Substitutions in a minibinder against dTTP/UTP pyrophosphatase

The target is dTTP/UTP pyrophosphatase from Gammaproteobacteria.

Target sequence: MILYLASGSPRRAELLQQIAVPFTVLPAPSIDETPRSAEAAVDYVRRMAREKALVGQARMPTPGAVLGADTAVVLGDQILGKPADDTEALAMLTQLSGTSHQVISAVCVCSEGRQAVRHTVTTVQFRPFEAARLEVYVATGEGRDKAGSYGIQGLGGALVESLSGSYSGVVGLPLEQTVELLEWADIPYWQID

Starting minibinder sequence: RINYEPGSTEEQKEAEELMLQFLLMKFEQGDEERFNYTMNFIKRRYPGFYEYVKEKFEELRLQ

Co-folded model of the target and the binder:
Amino acid sequence: MILYLASGSPRRAELLQQIAVPFTVLPAPSIDETPRSAEAAVDYVRRMAREKALVGQARMPTPGAVLGADTAVVLGDQILGKPADDTEALAMLTQLSGTSHQVISAVCVCSEGRQAVRHTVTTVQFRPFEAARLEVYVATGEGRDKAGSYGIQGLGGALVESLSGSYSGVVGLPLEQTVELLEWADIPYWQID
Amino acid sequence: RINYEPGSTEEQKEAEELMLQFLLMKFEQGDEERFNYTMNFIKRRYPGFYEYVKEKFEELRLQ
């Protein structure tokens, strides 16, 4: 069975490649990402992952399974999106500095008229940093296109004191949840060749 | 939101040194996109430091 990745994220493609899952990338899905009134962050992220997978299913060139995903950085009740500019990026990192936040990652697989959604919630503790040091991170541009203005996989890994949950979920695709969905859909991984 | 307010002089010097090391790394790698991103950040937020860094890389390009 062909697996399609309905995501424009290079990190998600790299994570699937890391566990040797054969797949084809579809164009990034275009969906309405407006949160619903009083929608819990977990429900929002799960809904986004499902809607992305459904758009991919409508666009797949030949029958197969479709994987959609979504990731949000949450501080208290606030979802931190991608920063609009460097000033907002620094403001987000200042809020996260020296405190903990959650990263919610969801994955949805649509296969053979069925769909299933899984998610993970990871608690991430940031080290406390002086404003000047946070500005250096912003200056690199690494977090410019990322929720919460940081990426754990690169230079932003130094911002993190500890985490509890799914490292790959913080990167953008929770592999431990993804494997359960791949098994549910009879899609093989560790396909070395 | 406000403009970044520098901490101590030592904190600002340390931040500038880290930015310079990042620029040197990107220059050596030929990563013009990241290099230019950081240069534009410095130009906007640290104009005095920008002039120093600009002159340094103009010299390096002449080698």

All structures and binding effects described here are computed, not measured.

1. Variant Y37R/R45Q has a much lower predicted affinity than the baseline, the best design so far, which here is the starting sequence. In the binder's second helix, Tyr37 hydrogen-bonds to target Asp86 and lies against Ala139, Thr140, Gly141 and Arg144, while binder Arg45 forms a salt bridge with target Glu135. The variant cannot be placed reliably on the target. Losing the ring, losing the charge pair, or bringing a positive charge near target Arg144 could each contribute.

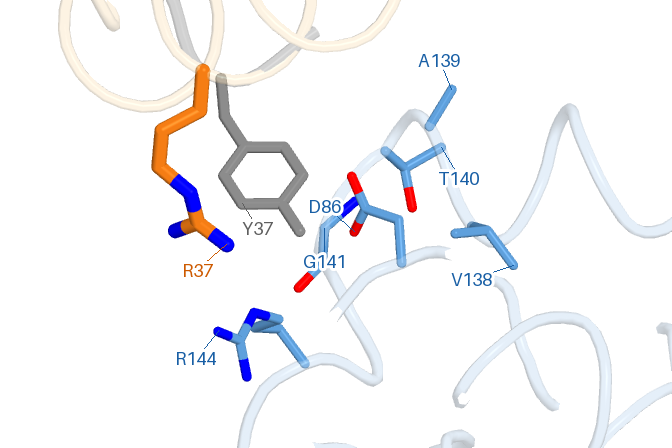
Y37R, with the variant laid onto the earlier design's pose, near target Asp86, Ala139 and Arg144 (old side chain gray, new one orange, target residues blue). Dashes in these pictures mark polar contacts in a single prediction; the description keeps to bonds found in a majority of the models.

2. For the F41Q variant, the interface is predicted to bind far worse. Binder Phe41, in the second helix, rests against target Asp86, Glu135, Val138 and Ala139. With glutamine there, no dependable binding arrangement emerges. A flexible, polar side chain probably cannot replace the broad nonpolar face of the ring.

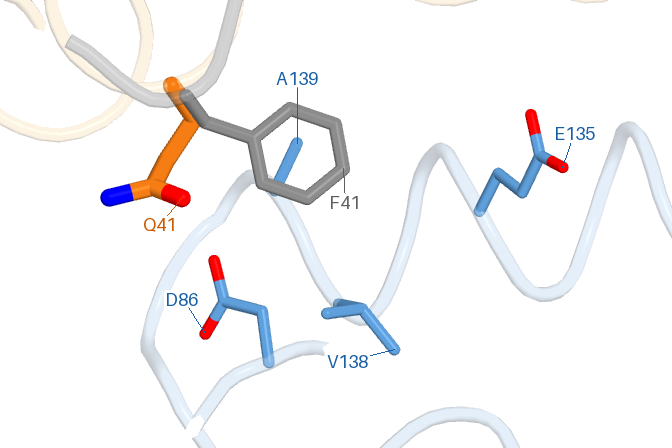
F41Q beside target Asp86, Glu135, Val138 and Ala139.

3. If L18F is made, the binder is expected to bind the target less well. Leu18, in the binder's first helix, contacts target Arg133 and Val136. Phenylalanine keeps Val136 but trades Arg133 for Thr140. Binder Glu11 and Ala15 also lose touch with target Glu130 and Ala132, and binder Glu14 loses its salt bridge to Arg133. The larger ring may lever this end of the helix away.

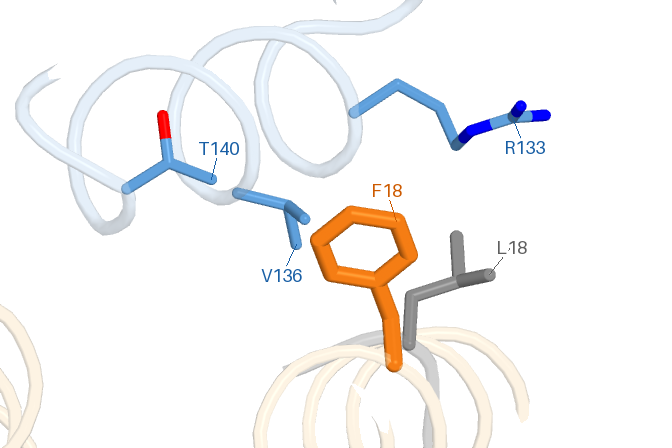
L18F with target Arg133, Val136 and Thr140.

4. Modelling says A15W greatly weakens the interface. Binder Ala15, in the first helix, sits against target Ala132, and the tryptophan variant has no trustworthy placement. Two facing alanines suggest a close approach with little room for an indole ring.

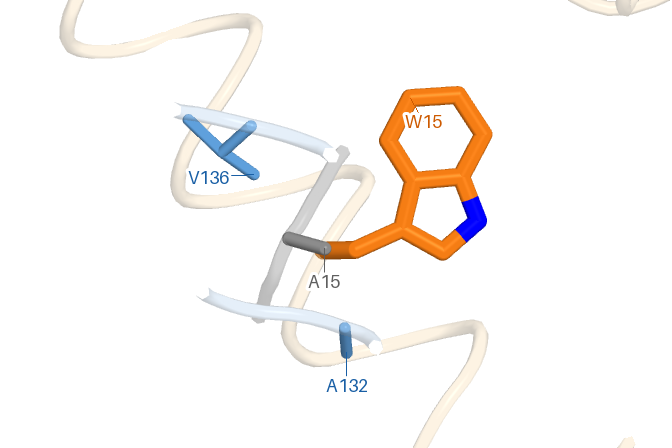
A15W near target Ala132 and Val136.

5. There is reason to expect that A15E makes binding much weaker. Binder Glu15 keeps the contact with target Ala132, reaches Val136 and forms a salt bridge with Arg133, while binder Glu11 loses contact with target Glu130. The added contacts do not explain the decline. As with tryptophan, size may be the problem, perhaps compounded by the cost of partly burying a charge.

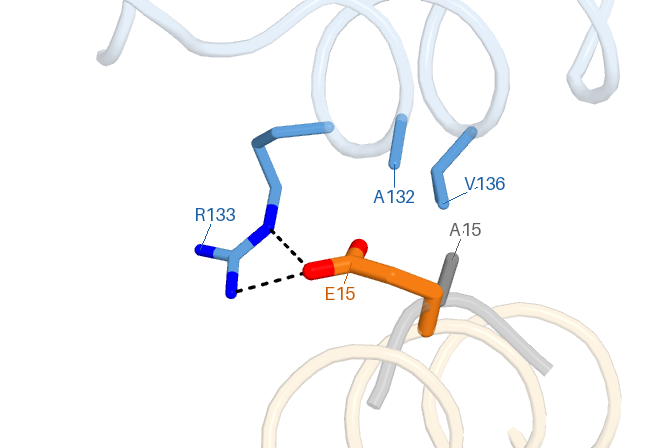
A15E with target Ala132, Arg133 and Val136.

6. I2Y has essentially no effect on predicted binding. Position 2 lies in the binder's N-terminal loop, where neither isoleucine nor tyrosine makes lasting contact with the target. Binder Arg45 nestles against its salt-bridge partner, target Glu135, without evident benefit. The baseline keeps Ile2.

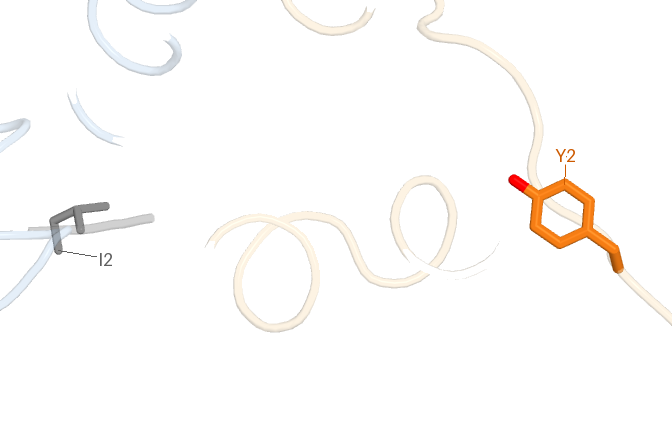
I2Y, with the old binder laid onto the new pose and no target residue close enough to draw.

7. Variant I2Q/F41L has a far lower computed affinity than the baseline. Its position on the target is uncertain, so no new contacts can be read. Since binder position 2 is off the interface and tolerates tyrosine, F41L is the likelier cause, though it is not tested alone. Leucine is hydrophobic, but may be too small and the wrong shape to cover the patch under Phe41.

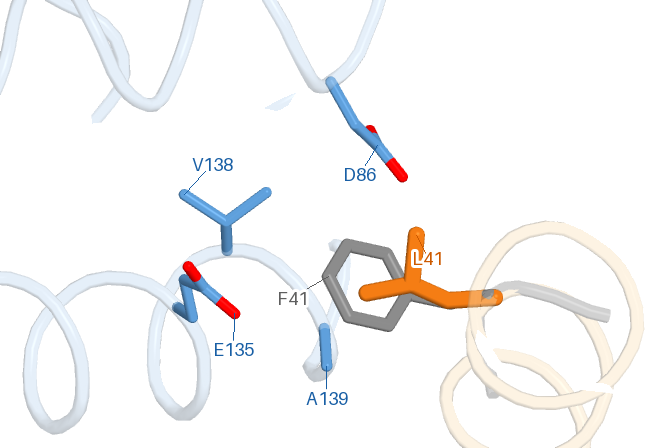
F41L beside target Asp86, Glu135, Val138 and Ala139.

8. For the F22V/Y37M variant, the modelled interface binds much worse. Binder Phe22, in the first helix, normally covers target Thr140 and Leu155. Valine has a shorter reach, and methionine at binder position 37 lacks both the ring and the hydroxyl that bonds to target Asp86. The variant settles into no reliable pose, and the effects of removing the two rings cannot be separated.

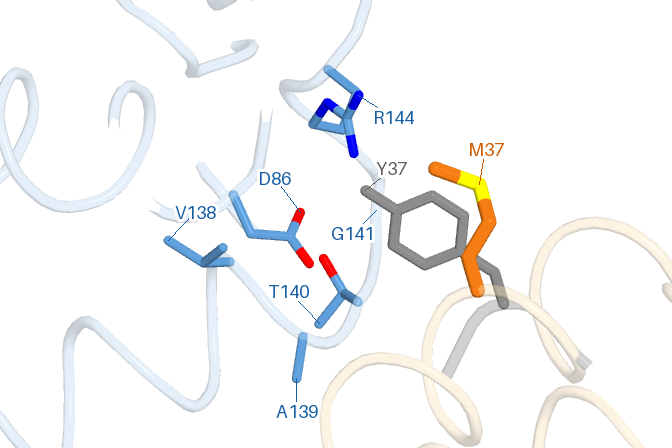
Y37M near target Asp86, Ala139, Thr140, Gly141 and Arg144.

9. If K26F is made, the binder is predicted to bind better. Lys26, in the binder's first helix, has no stable target contact, whereas phenylalanine joins Phe22 against target Thr140 and Leu155. Phe22 also gains target Val136. Binder Arg34 swaps a hydrogen bond to the target's Gly141 backbone for a salt bridge with Glu142, and binder Phe41 loses target Val138. The gain plausibly comes from extending the nonpolar contact by a helical turn. K26F enters the baseline.

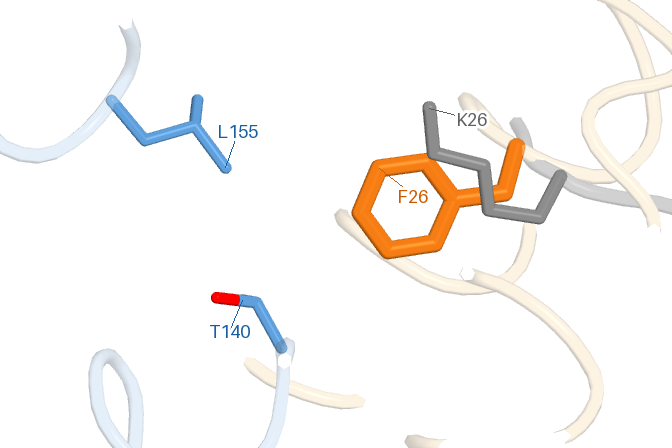
K26F with target Thr140 and Leu155.

10. Modelling says S8A leaves the interface about as strong as before. Neither serine nor alanine at this position in the binder's N-terminal loop engages the target, so the hydroxyl has no interface role to lose. The baseline keeps Ser8.

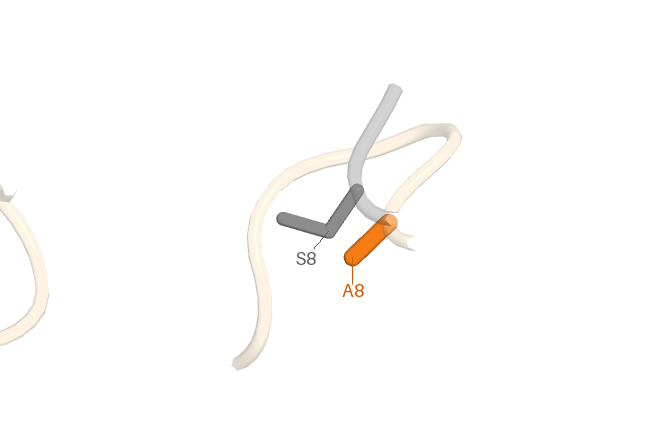
S8A, with no target residue close enough to draw.

11. F41W and R44N together can be expected to make binding much weaker. Binder Trp41 retains the phenylalanine's contacts with target Asp86, Glu135 and Ala139 and adds a hydrogen bond to Asp86. One turn along the second helix, binder Arg44 had a salt bridge to that same aspartate, but the shorter, neutral asparagine no longer engages the target. The hydrogen bond may be a poor exchange for the charge pair, or the larger ring may fit less well.

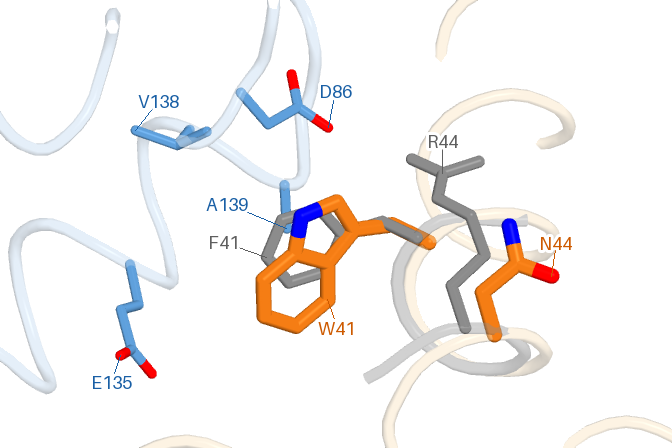
F41W and R44N with target Asp86, Glu135, Val138 and Ala139.

12. L18E combined with F26K sharply weakens predicted binding. Binder Glu18 forms a salt bridge with target Arg133 and still touches Val136. Restoring Lys26 gives up the ring's contacts with target Thr140 and Leu155, and binder Phe22 loses Val136. Binder Arg34 and Phe41 revert to their starting contacts, and a baseline salt bridge between binder Glu33 and target Arg144 disappears. Undoing K26F probably explains part of the drop, and a carboxylate beside nonpolar Val136 may add to it.

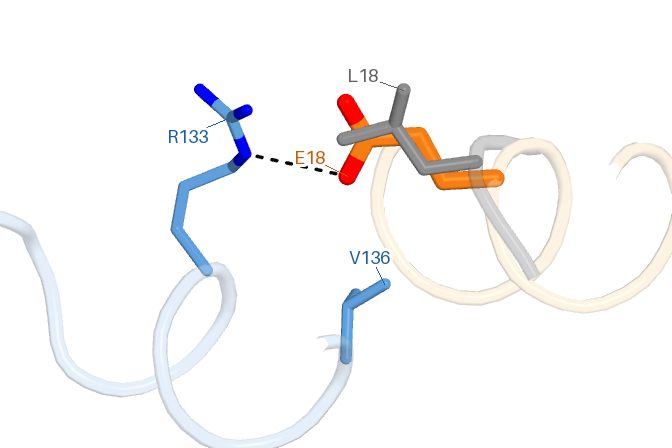
L18E with target Arg133 and Val136.

13. Variant F26M/Y46E has a much lower predicted affinity than the baseline. Binder Met26 reaches target Thr140 but not Leu155. Binder Tyr46, in the loop after the second helix, lay against target Glu135 and hydrogen-bonded to it. Glutamate makes neither contact and may be repelled by the like charge. Binder Phe41 regains target Val138, but both substitutions give up contacts and either could drive the loss.

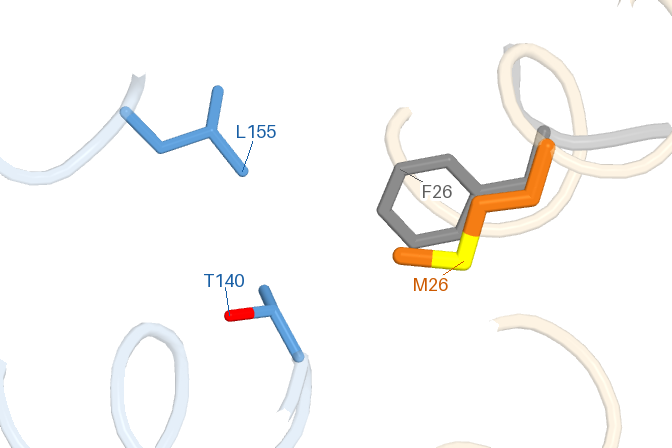
F26M with target Thr140 and Leu155.

14. For the M19V/Y37S variant, the interface is computed to bind worse. In the binder's first helix, Met19 spans target Val136 and Ala139, whereas valine reaches only Val136. Binder Ser37 hydrogen-bonds to target Arg144 and the Ala139 backbone, but loses the ring's broad contact and the bond to Asp86. Elsewhere, binder Met25 gains target Leu155, while binder Ala15, Glu33 and Thr38 lose their respective links to target Ala132, Arg144 and the Ala139 backbone. The new contacts apparently do not make up for two smaller side chains.

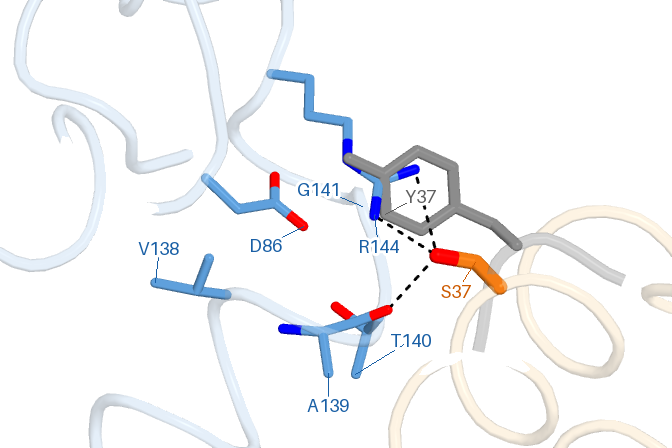
Y37S near target Asp86, Ala139, Thr140, Gly141 and Arg144.

15. If E16M and L18I are made, the binder is expected to bind better. Position 16, in the binder's first helix, has no lasting target contact as either residue, and Ile18 touches target Arg133 and Val136 just as leucine did. Binder Phe41 regains target Val138, binder Arg34 loses its salt bridge to target Glu142, and binder Tyr46 keeps only its hydrogen bond to target Glu135. These contacts do not clearly explain the gain. Isoleucine may fit more snugly, or methionine may steady the helix, but neither is tested alone. Both are carried forward.

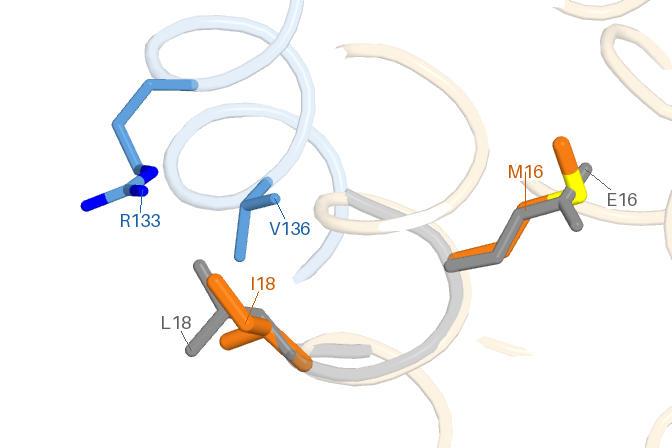
L18I and E16M, with target Arg133 and Val136.

The best design overall carries E16M, L18I and K26F, and is predicted to bind far better than the starting minibinder, with a confidently modelled interface.

Final minibinder sequence: RINYEPGSTEEQKEAMEIMLQFLLMFFEQGDEERFNYTMNFIKRRYPGFYEYVKEKFEELRLQ

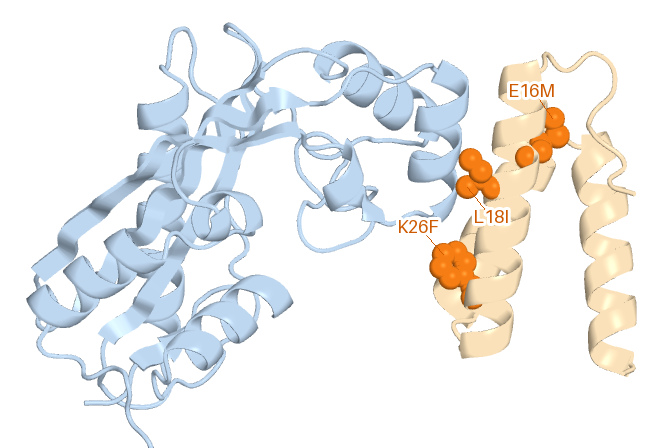
The final complex, with the target pale blue, the binder pale orange and the side chains that differ from the start as orange spheres.

The predictions favor a binder that covers the target's Ala132 to Thr140 stretch and nearby Leu155 with well-fitted, mostly nonpolar side chains. On the binder's first helix, that means a small alanine at 15, a branched aliphatic residue at 18, methionine at 19, and phenylalanines at 22 and 26. On the second, it means Phe41 against target Val138 and Ala139, and Tyr37, whose ring covers the Ala139 to Gly141 segment while its hydroxyl reaches Asp86.

Around this core, the favored design pairs binder Arg44 with target Asp86, binder Arg45 and Tyr46 with target Glu135, and binder Glu33 with target Arg144. Binder Thr38 bonds to the target's Ala139 backbone. Support for binder positions 19, 22, 37 and 44 to 46 comes from paired substitutions, so their individual importance is less certain.

The predictions disfavor bulk or charge at binder position 15, phenylalanine at 18, and giving up the interface's aromatic rings. A new salt bridge or hydrogen bond is no guarantee of a predicted gain, especially where it replaces a close nonpolar fit. The single substitutions at binder loop positions 2 and 8 make little computed difference.